Changes to a minibinder against a Paracoccaceae response regulator

The binder covered a patch formed by one helix of the target, a neighbouring loop and the start of a second helix. The patch had a largely nonpolar centre, with charged and polar side chains around its rim. The target was a two-component system response regulator from Paracoccaceae, possibly a single domain of that protein, and the binder was a helical minibinder of 94 residues. Nothing was measured experimentally; all structures and binding effects were computational predictions.

Target sequence: MADPRHVLIIEDEDNIAIALDYLMTREGFTHDRIATGAGAVERIRGTRPDLVLLDIMLPEVSGFEICQQVRADHGCDRVKILMMTARGSAMERRKGLALGADGFIAKPFDLQELRTAVHEMLDREGA

Starting binder sequence: MEREVKKVKKIVKNPKLNLKEVRNEASDVVVNYIYKSSFVAGDSEEFKKMFISLRNQFFKEVKKAKSKKEIEKVALKYVVKVYKLKKIVLKANQ

Co-folded model of the target and the binder:
């Protein structure tokens, strides 16, 4: 029994979250989902997932704010953050990376595109 | 829709893939198509639920398929169903 990698999905749109759930299962990851930015930082601190799939456009709290708060917590330094956005502008990408995100993907992404990005991030330290 | 049909047929015809691999790869195509098509629903929770329902129905049927040909039939059936739902939603949003 290997230690399966664990993914936290932070996405308020059910149709998107269900597709992400499918992909994480398909790839052999354990995973959970929350539908709001409220309490997201505490959830990340408490579970310390290997990867967070983080939507920027969340109710109440932006994904940028969550990323910033997670990166201010040295206990979460190893948590990988892949930010997801509707726009994917160069400015949003630069902002996310400056705040400490490990990757950035524009919606609507193809699920194969997401699969590639996730493996690149999780395999980077082992490559 | 035509892209998805071609992808499913190519998967089924690939002699290197066993039954489980064909089911998984064809399911990837259908699930991806449902997911991307669901964006036409916008903020409508009712339309979003219809796409989720199609996904759930697809999984129930594809799990029961006992051959590559049956997987193909189920996958193509749902590609058509998703296309039709997408058109209905687009017309309703005009």
């Amino acid at each position: 029994m290997a230690d399966p990698r664990h993914v936290l999905i932070i996405e308020d749109e059910d149709n998107i979250a269900i597709a992400l759930d499918y992909l994480m299962t398909r790839e052999g990851f354990t995973h959970d989902r929350i539908a709001t930015g409220a309490g997201a930082v505490e959830r990340i601190r408490g579970t310390r997932p290997d990867l967070v799939l983080l939507d920027i456009m969340l109710p109440e709290v932006s994904g940028f704010e969550i990323c910033q708060q997670v990166r201010a917590d040295h206990g979460c330094d190893r948590v990988k953050i892949l930010m997801m956005t509707a726009r994917g502008s160069a400015m949003e990408r630069r902002k996310g990376l400056a705040l400490g995100a490990d990757g950035f993907i524009a919606k609507p992404f193809d699920l194969q595109e997401l699969r590639t990005a996730v493996h690149e991030m999780l395999d980077r330290e082992g490559a | 829709m035509e892209r998805e049909v071609k992808k499913v047929k190519k998967i089924v015809k690939n002699p290197k893939l066993n039954l489980k691999e064909v089911r998984n790869e064809a399911s990837d195509v259908v699930v991806n198509y449902i997911y991307k098509s669901s964006f036409v629903a916008g903020d409508s929770e009712e339309f979003k639920k219809m796409f989720i329902s199609l996904r759930n129905q697809f999984f129930k049927e594809v799990k029961k398929a006992k051959s590559k040909k049956e997987i193909e039939k189920v996958a193509l059936k749902y590609v058509v169903k998703v296309y039709k739902l997408k058109k209905i939603v687009l017309k309703a949003n005009q």

In the starting model, binder helix 2 ran from target Y22 and R26, past A19 and the P108 to L111 segment, to N15 and I16. Binder helix 3 lay along target E13, D14, N15, I18 and Y22. A script chose the changes, all in the binder. Each mutant was built on and compared with the running best, initially the starting design.

1. N32G removed a helix 2 side chain that had hydrogen-bonded to target D110 and the backbone of L111, while also resting against L111. Given N32G, the mutant was expected to fall short of the running best in binding the target. Glycine only grazed L111. The lost hydrogen bonds were the likely cost, perhaps along with glycine's poor fit in a helix.

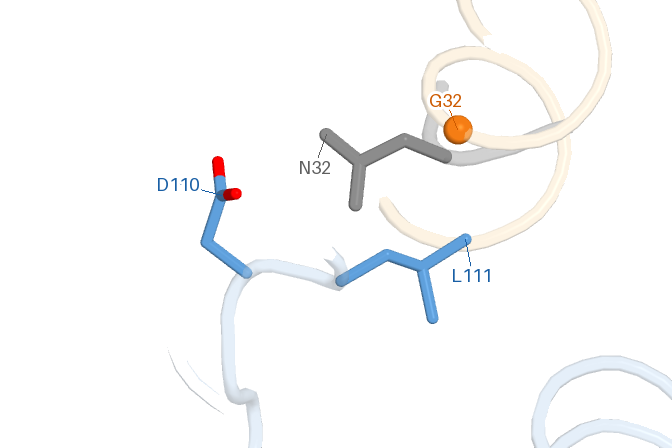
N32G beside target D110 and L111, with the old side chain in gray, the new one in orange and target residues in blue. The close-ups each come from a single predicted structure, whose polar contacts are dashed; a bond that most other predictions lack is treated as absent in the text.

2. N32K, F39M and R55I replaced the binder's link to target D110 and L111, a helix 2 ring against target I16 and P108, and a helix 3 arginine against target I18. In comparison to the running best, this mutant showed a large loss of predicted affinity. It could not be placed reliably on the target. Lysine probably could not reproduce the short amide's hydrogen bonds, though any of the changes may have contributed.

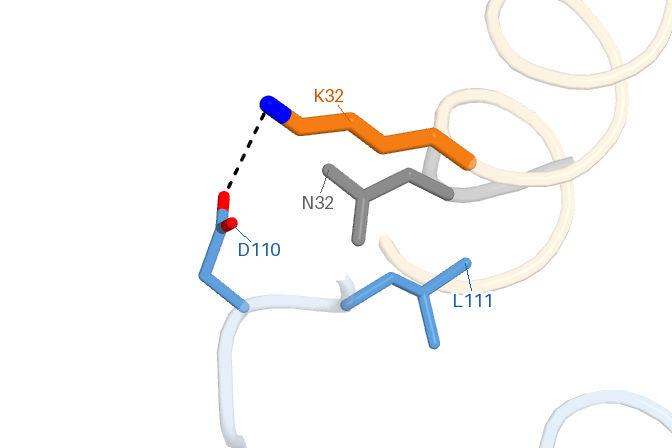
N32K beside target D110 and L111.

3. E25F, S38A and F59V altered a salt bridge to target R26, a hydrogen bond to target N15 and a helix 3 contact with target Y22, respectively. In the computational screen, the combination was predicted to weaken binding greatly. Binder F25 hardly reached R26, whereas A38 still met N15, hydrogen-bonding through its backbone, and V59 still touched Y22. Among other shifts, binder N32 lost its hydrogen bond to target D110 and binder D28 lost part of its hold on Y22 and R26. These losses apparently outweighed new contacts made by binder N24, V31 and R55.

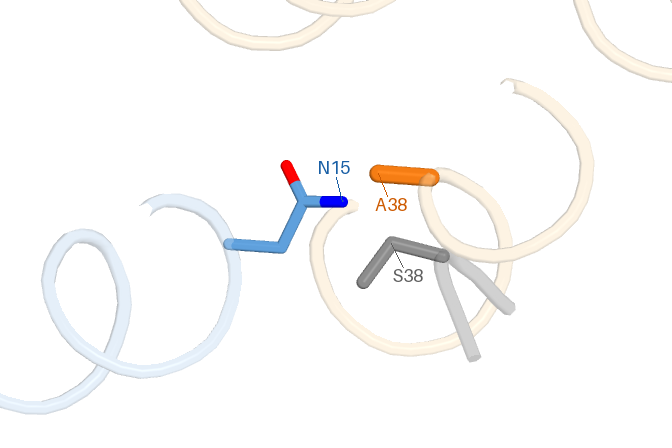
S38A beside target N15.

4. N24S, D28N and R55K came together. Binder N24 had leaned on target R26 and binder R55 on target I18, while D28 on helix 2 had hydrogen-bonded to target Y22 and formed salt bridges with target R26 and R115. The modelling suggested that these changes might render the binder far less potent at binding than the running best. No dependable bound arrangement emerged. Removing a negative charge beside the target's arginines was a plausible cause, but this mutant did not isolate it.

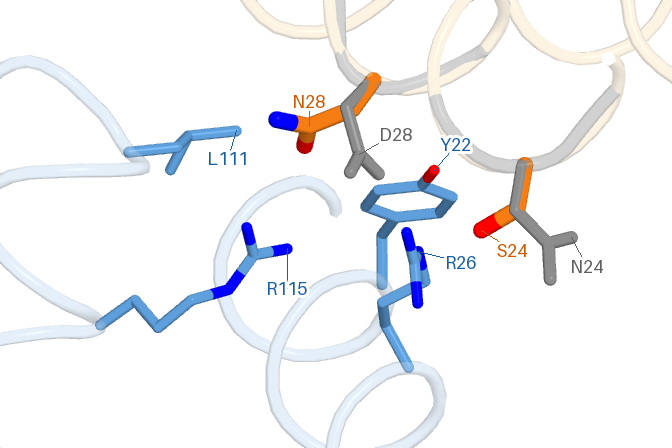
D28N and N24S laid onto the earlier design's pose, with target Y22, R26, L111 and R115.

5. D28N, K36L and K48R changed the aspartate facing target Y22, R26 and R115, a helix 2 lysine that skimmed target P108 to D110, and a helix 3 lysine that paired with target E13 and touched N15. Once these were in the sequence, computed affinity was much lower. The binder's position was uncertain. K48R preserved its charge and K36 had made little contact, so suspicion fell mainly on D28N.

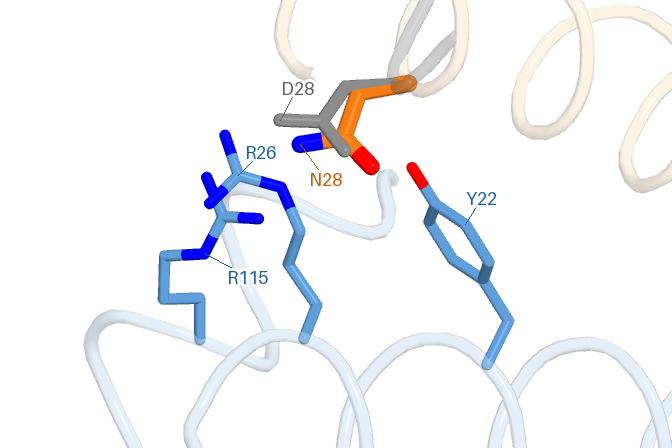
D28N laid onto the earlier design's pose, with target Y22, R26 and R115.

6. N24E, N32Y and F39I all lay on helix 2, at sites that had touched target R26, the D110 and L111 pair, and the I16 and P108 pair, respectively. With these changes, the modelled complex seemed far more loosely bound. Its geometry was too doubtful to assign contacts. Tyrosine may have been too bulky for the space asparagine had occupied against the target backbone, although the other changes could also have mattered.

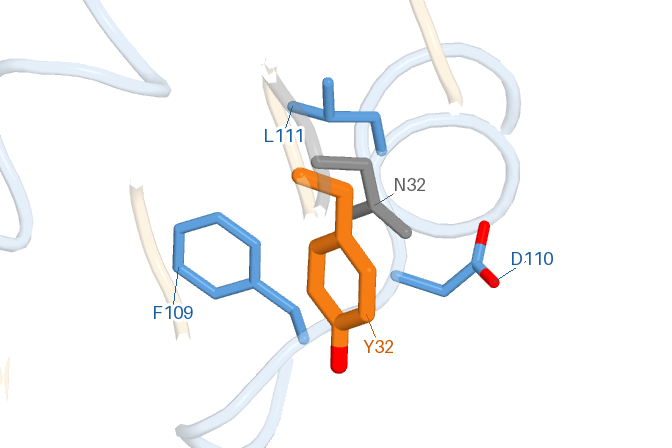
N32Y beside target F109, D110 and L111.

7. N24H, K48Q and I52L affected the binder's contact with target R26, its salt bridge to target E13, and a helix 3 isoleucine lying against target D14, N15 and I18. Given these changes, the mutant was expected to fall far short of the running best in binding. The prediction did not settle on a binding mode. Neutral glutamine could not form the salt bridge, which offered one possible explanation.

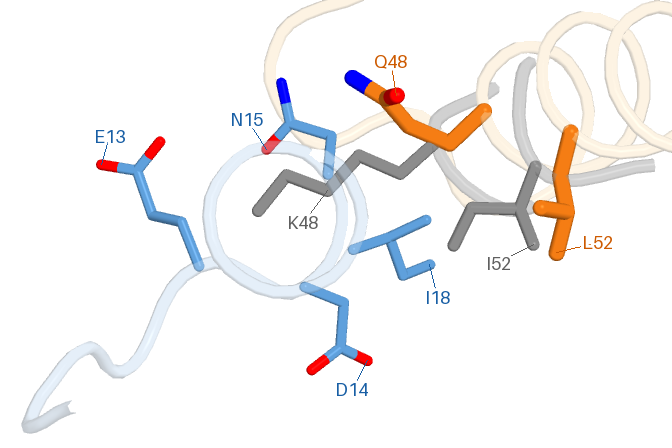
I52L and K48Q beside target E13, D14, N15 and I18.

8. N24D, I52K and K60R changed the neighbour of target R26, the isoleucine over target D14, N15 and I18, and a helix 3 lysine with no lasting target contact. In comparison to the running best, the mutant showed essentially no change in predicted affinity, and it was not kept. Binder K52 formed a salt bridge with D14 and still touched I18, while binder D24 stayed against R26. Binder K48 added contacts with target E13 and N15, but binder S38 lost its hydrogen bond to N15. Gains and losses may have cancelled along this polar edge.

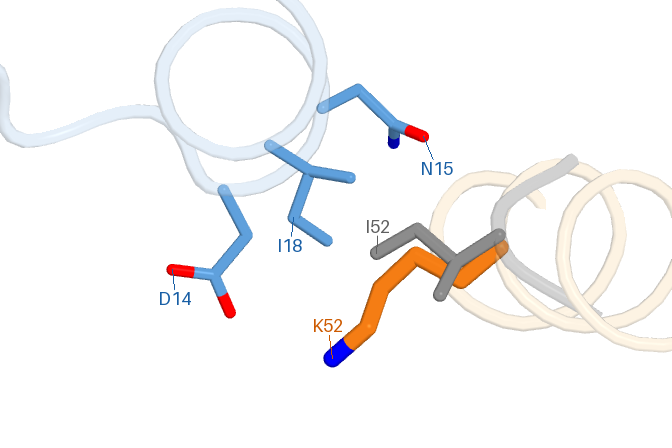
I52K beside target D14, N15 and I18.

9. P15G replaced a proline in a binder loop that had no consistent contact with the target. The change was predicted to strengthen binding, and this mutant became the running best. Glycine made no consistent contact either, so the interface did not explain the gain. A more flexible loop might have let the helices settle more favourably, but that was conjecture.

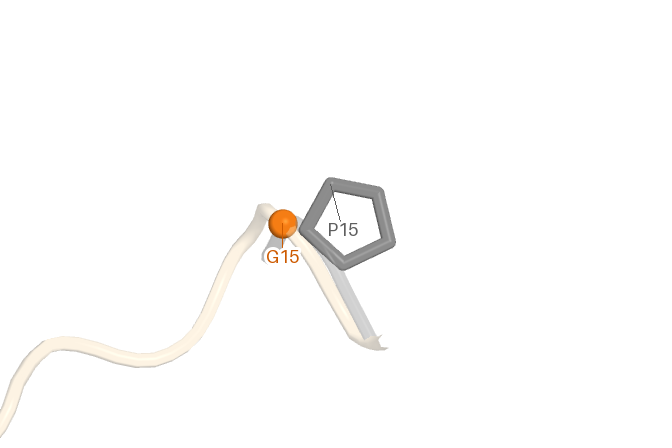
P15G, with no target residue near enough to be drawn.

10. S27N, Y35N and S38T all fell on helix 2. Binder S27 had brushed target Y22, and binder S38 had hydrogen-bonded to target N15. Binder Y35 had nestled among target I16, A19, F109 and L111 and hydrogen-bonded to the F109 backbone. The calculation indicated that the set might make the binder much less potent at binding. No trustworthy placement was found. Asparagine was probably too short and polar to fill the tyrosine's nonpolar site, though its effect was not separated from the others.

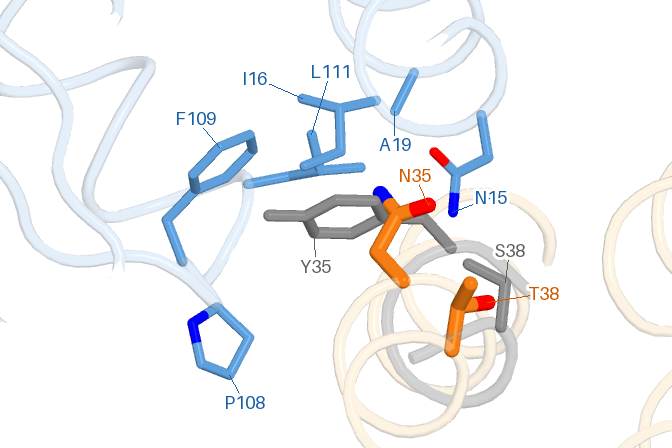
Y35N and S38T beside target N15, I16, A19, P108, F109 and L111.

11. D28N alone swapped an amide for the carboxylate that had engaged target Y22, R26 and R115. Once D28N was in the sequence, predicted affinity was far lower. The binder had no well-defined position on the target. Since the side chains were almost the same size, the result pointed to a need for negative charge beside the arginines. This change could also have been enough to account for mutants 4 and 5.

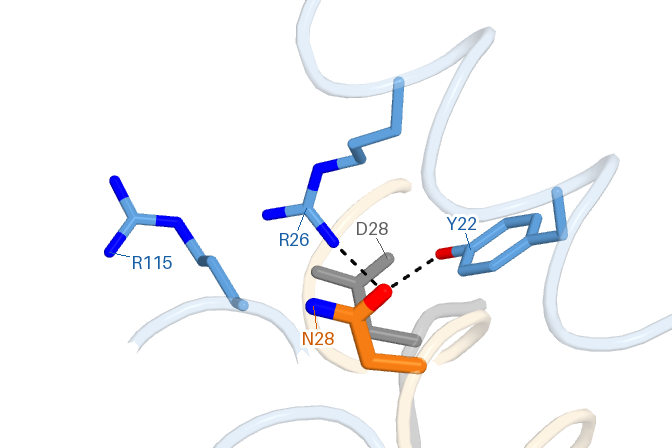
D28N beside target Y22, R26 and R115.

12. V31L lengthened a helix 2 side chain that had sat against target Y22. With V31L, the predicted complex seemed much more loosely bound. New contacts could not be read with confidence. Leucine branches farther from the backbone than valine, and that shape may not have fitted the close approach between helix 2 and the target.

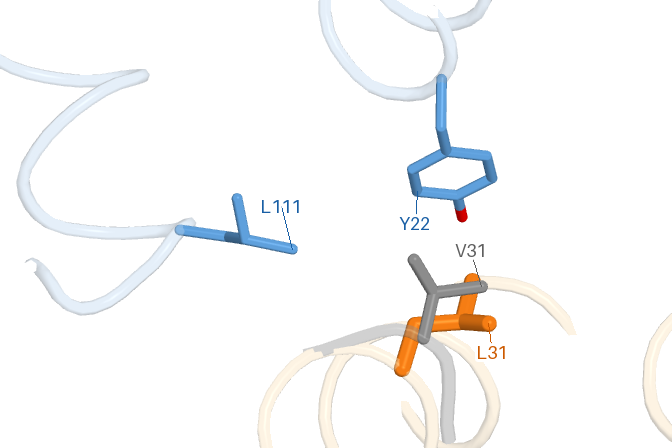
V31L beside target Y22 and L111.

13. N18S, R55F and V82T changed a binder loop, helix 3 and helix 4, respectively. Only R55 had been in regular contact with the target, at I18. Given these changes, the mutant was expected to surpass the running best in binding by a wide margin, and all three were carried forward. Binder F55 lay against target I18, which binder I52 no longer touched. Binder N24 gained a backbone hydrogen bond to target Y22, binder S27 closed onto the same tyrosine, and binder V31 reached target A19. An aromatic ring plausibly suited nonpolar I18 better than a charged arginine, though the other changes could have helped.

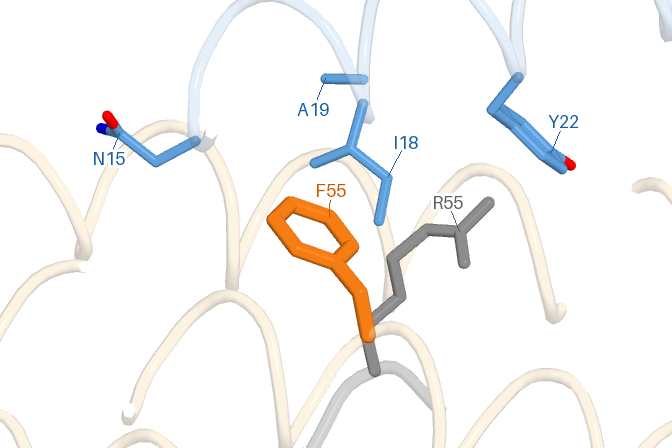
R55F beside target N15, I18, A19 and Y22.

14. V31W put a large ring system where the binder's valine had touched target A19 and Y22. Compared with the running best, the binder carrying V31W showed a large loss of computed affinity. Tryptophan met target I18 and Y22 and left A19. Although binder I52 regained I18, the new contacts of binder N24 and S27 with Y22 disappeared, as did the hydrogen bond from binder Y35 to target F109. The extra bulk probably pushed helix 2 out of place.

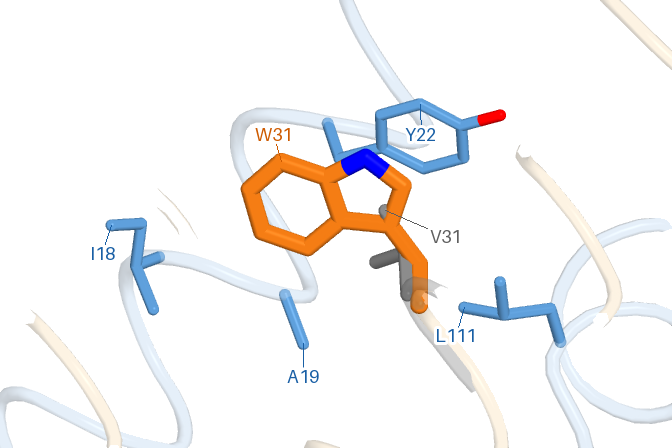
V31W beside target I18, A19, Y22 and L111.

15. V8I, I52V and F55R altered a helix 1 residue outside the interface, the isoleucine against target D14 and N15, and the ring on target I18. In the screen, these changes were predicted to weaken binding. Binder V52 touched D14, N15 and I18, and the restored arginine touched I18 and hydrogen-bonded to its backbone, but binder V31 lost target A19. The result was consistent with a preference for phenylalanine at position 55, even over a hydrogen-bonding residue, although that change was again not isolated.

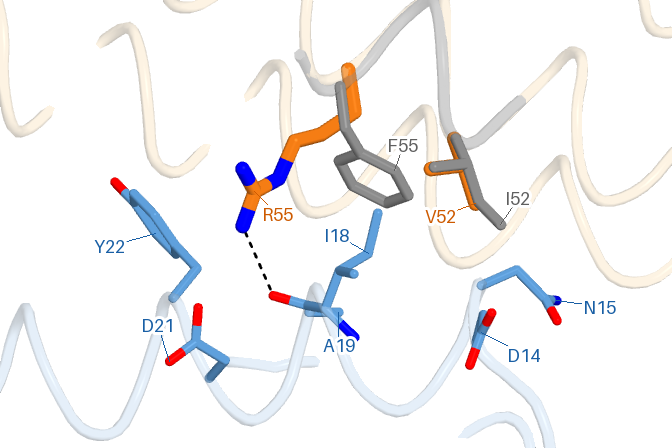
I52V and F55R beside target D14, N15, I18, A19, D21 and Y22.

16. D28N, V31L and N32I replaced the helix 2 partners of target Y22, R26 and R115, of A19 and Y22, and of D110 and L111, respectively. The prediction was that they might leave the binder far less potent at binding than the running best. No reliable interface was obtained. D28N and V31L had each been damaging alone, and isoleucine's side chain could not supply the hydrogen bonds of N32.

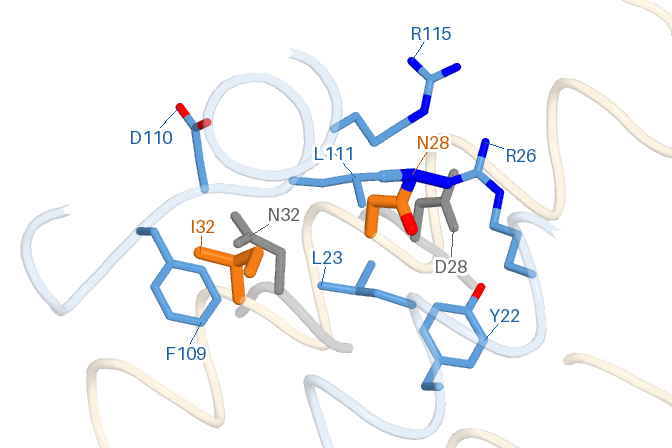
D28N and N32I beside target Y22, L23, R26, F109, D110, L111 and R115.

17. Y35I, I52L and F55V exchanged the tyrosine set among target I16, A19, F109 and L111, the isoleucine beside target D14 and N15, and the phenylalanine on target I18. Once these were in the sequence, modelled affinity was much lower. Binder I35 retained only A19, binder L52 touched D14, N15 and I18, and binder V55 remained on I18. Binder V31 lost A19. New salt bridges from binder E25 to target R26 and from binder K36 to target D110 apparently could not make up for the missing aromatic packing and the hydrogen bond to F109.

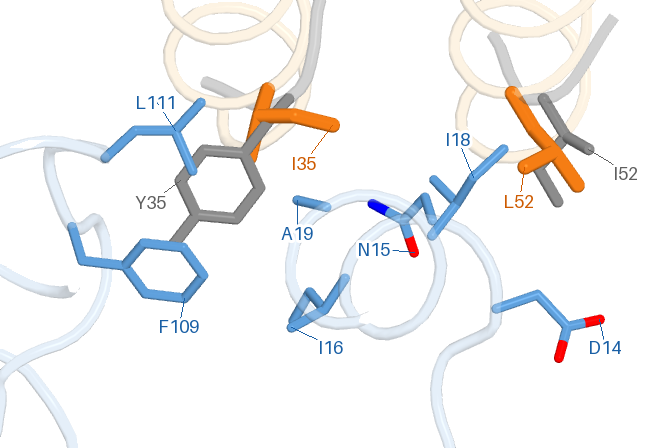
Y35I and I52L beside target D14, N15, I16, I18, A19, F109 and L111.

18. V31I added a carbon to the binder valine facing target A19 and Y22. With V31I, the modelled complex seemed about as tightly bound, and valine was retained. Isoleucine kept Y22 but lost A19, while binder I52 regained target I18 and binder K48 slipped off target N15. Unlike leucine and tryptophan, isoleucine shares valine's branch next to the backbone, which may explain why it was tolerated.

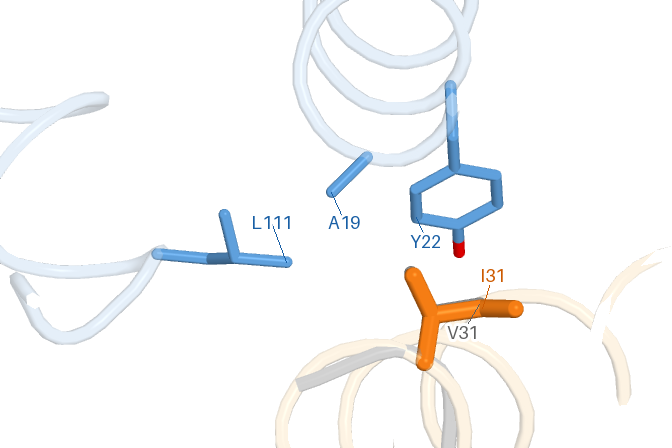
V31I beside target A19, Y22 and L111.

The best design overall was mutant 13, which carried P15G, N18S, R55F and V82T. It was predicted to bind far better than the starting design, and its interface was modelled with confidence.

Final binder sequence: MEREVKKVKKIVKNGKLSLKEVRNEASDVVVNYIYKSSFVAGDSEEFKKMFISLFNQFFKEVKKAKSKKEIEKVALKYVVKTYKLKKIVLKANQ

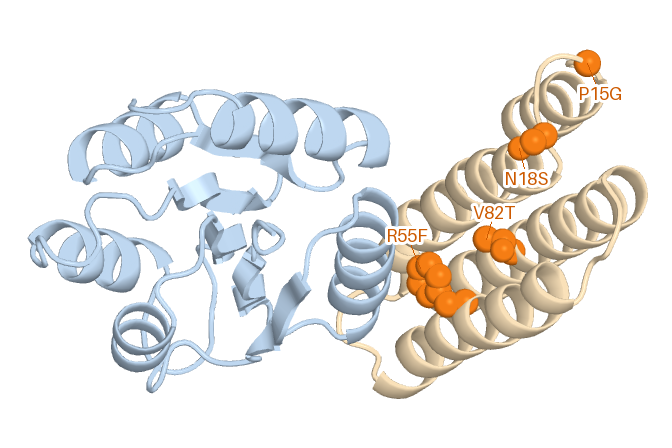
The whole final complex, with the target in pale blue, the binder in pale orange and the side chains that differ from the start as orange spheres.

The predictions favoured a binder anchored by the middle of helix 2. They called for aspartate at position 28, facing target Y22, R26 and R115, and asparagine at 32, hydrogen-bonding to target D110 and the L111 backbone. Position 31 suited a compact, beta-branched valine or isoleucine against target Y22. Single changes supported each of these preferences.

Evidence from combined changes also favoured tyrosine at binder position 35, filling the nonpolar centre and bonding to the target F109 backbone, and phenylalanine at 55, over target I18. Binder S38 at target N15, K48 at target E13, F39 at target I16, K107 and P108, and F59 at target I18 and Y22 rounded out the interface, though none was tested alone. Position 52 accepted lysine near target D14 in one combination, and glycine was preferred to proline at binder loop position 15 for reasons the contacts did not reveal. The predictions argued against neutralising position 28, placing leucine or tryptophan at 31, removing the amide at 32 and, less directly, trading the interface's aromatic rings for smaller side chains.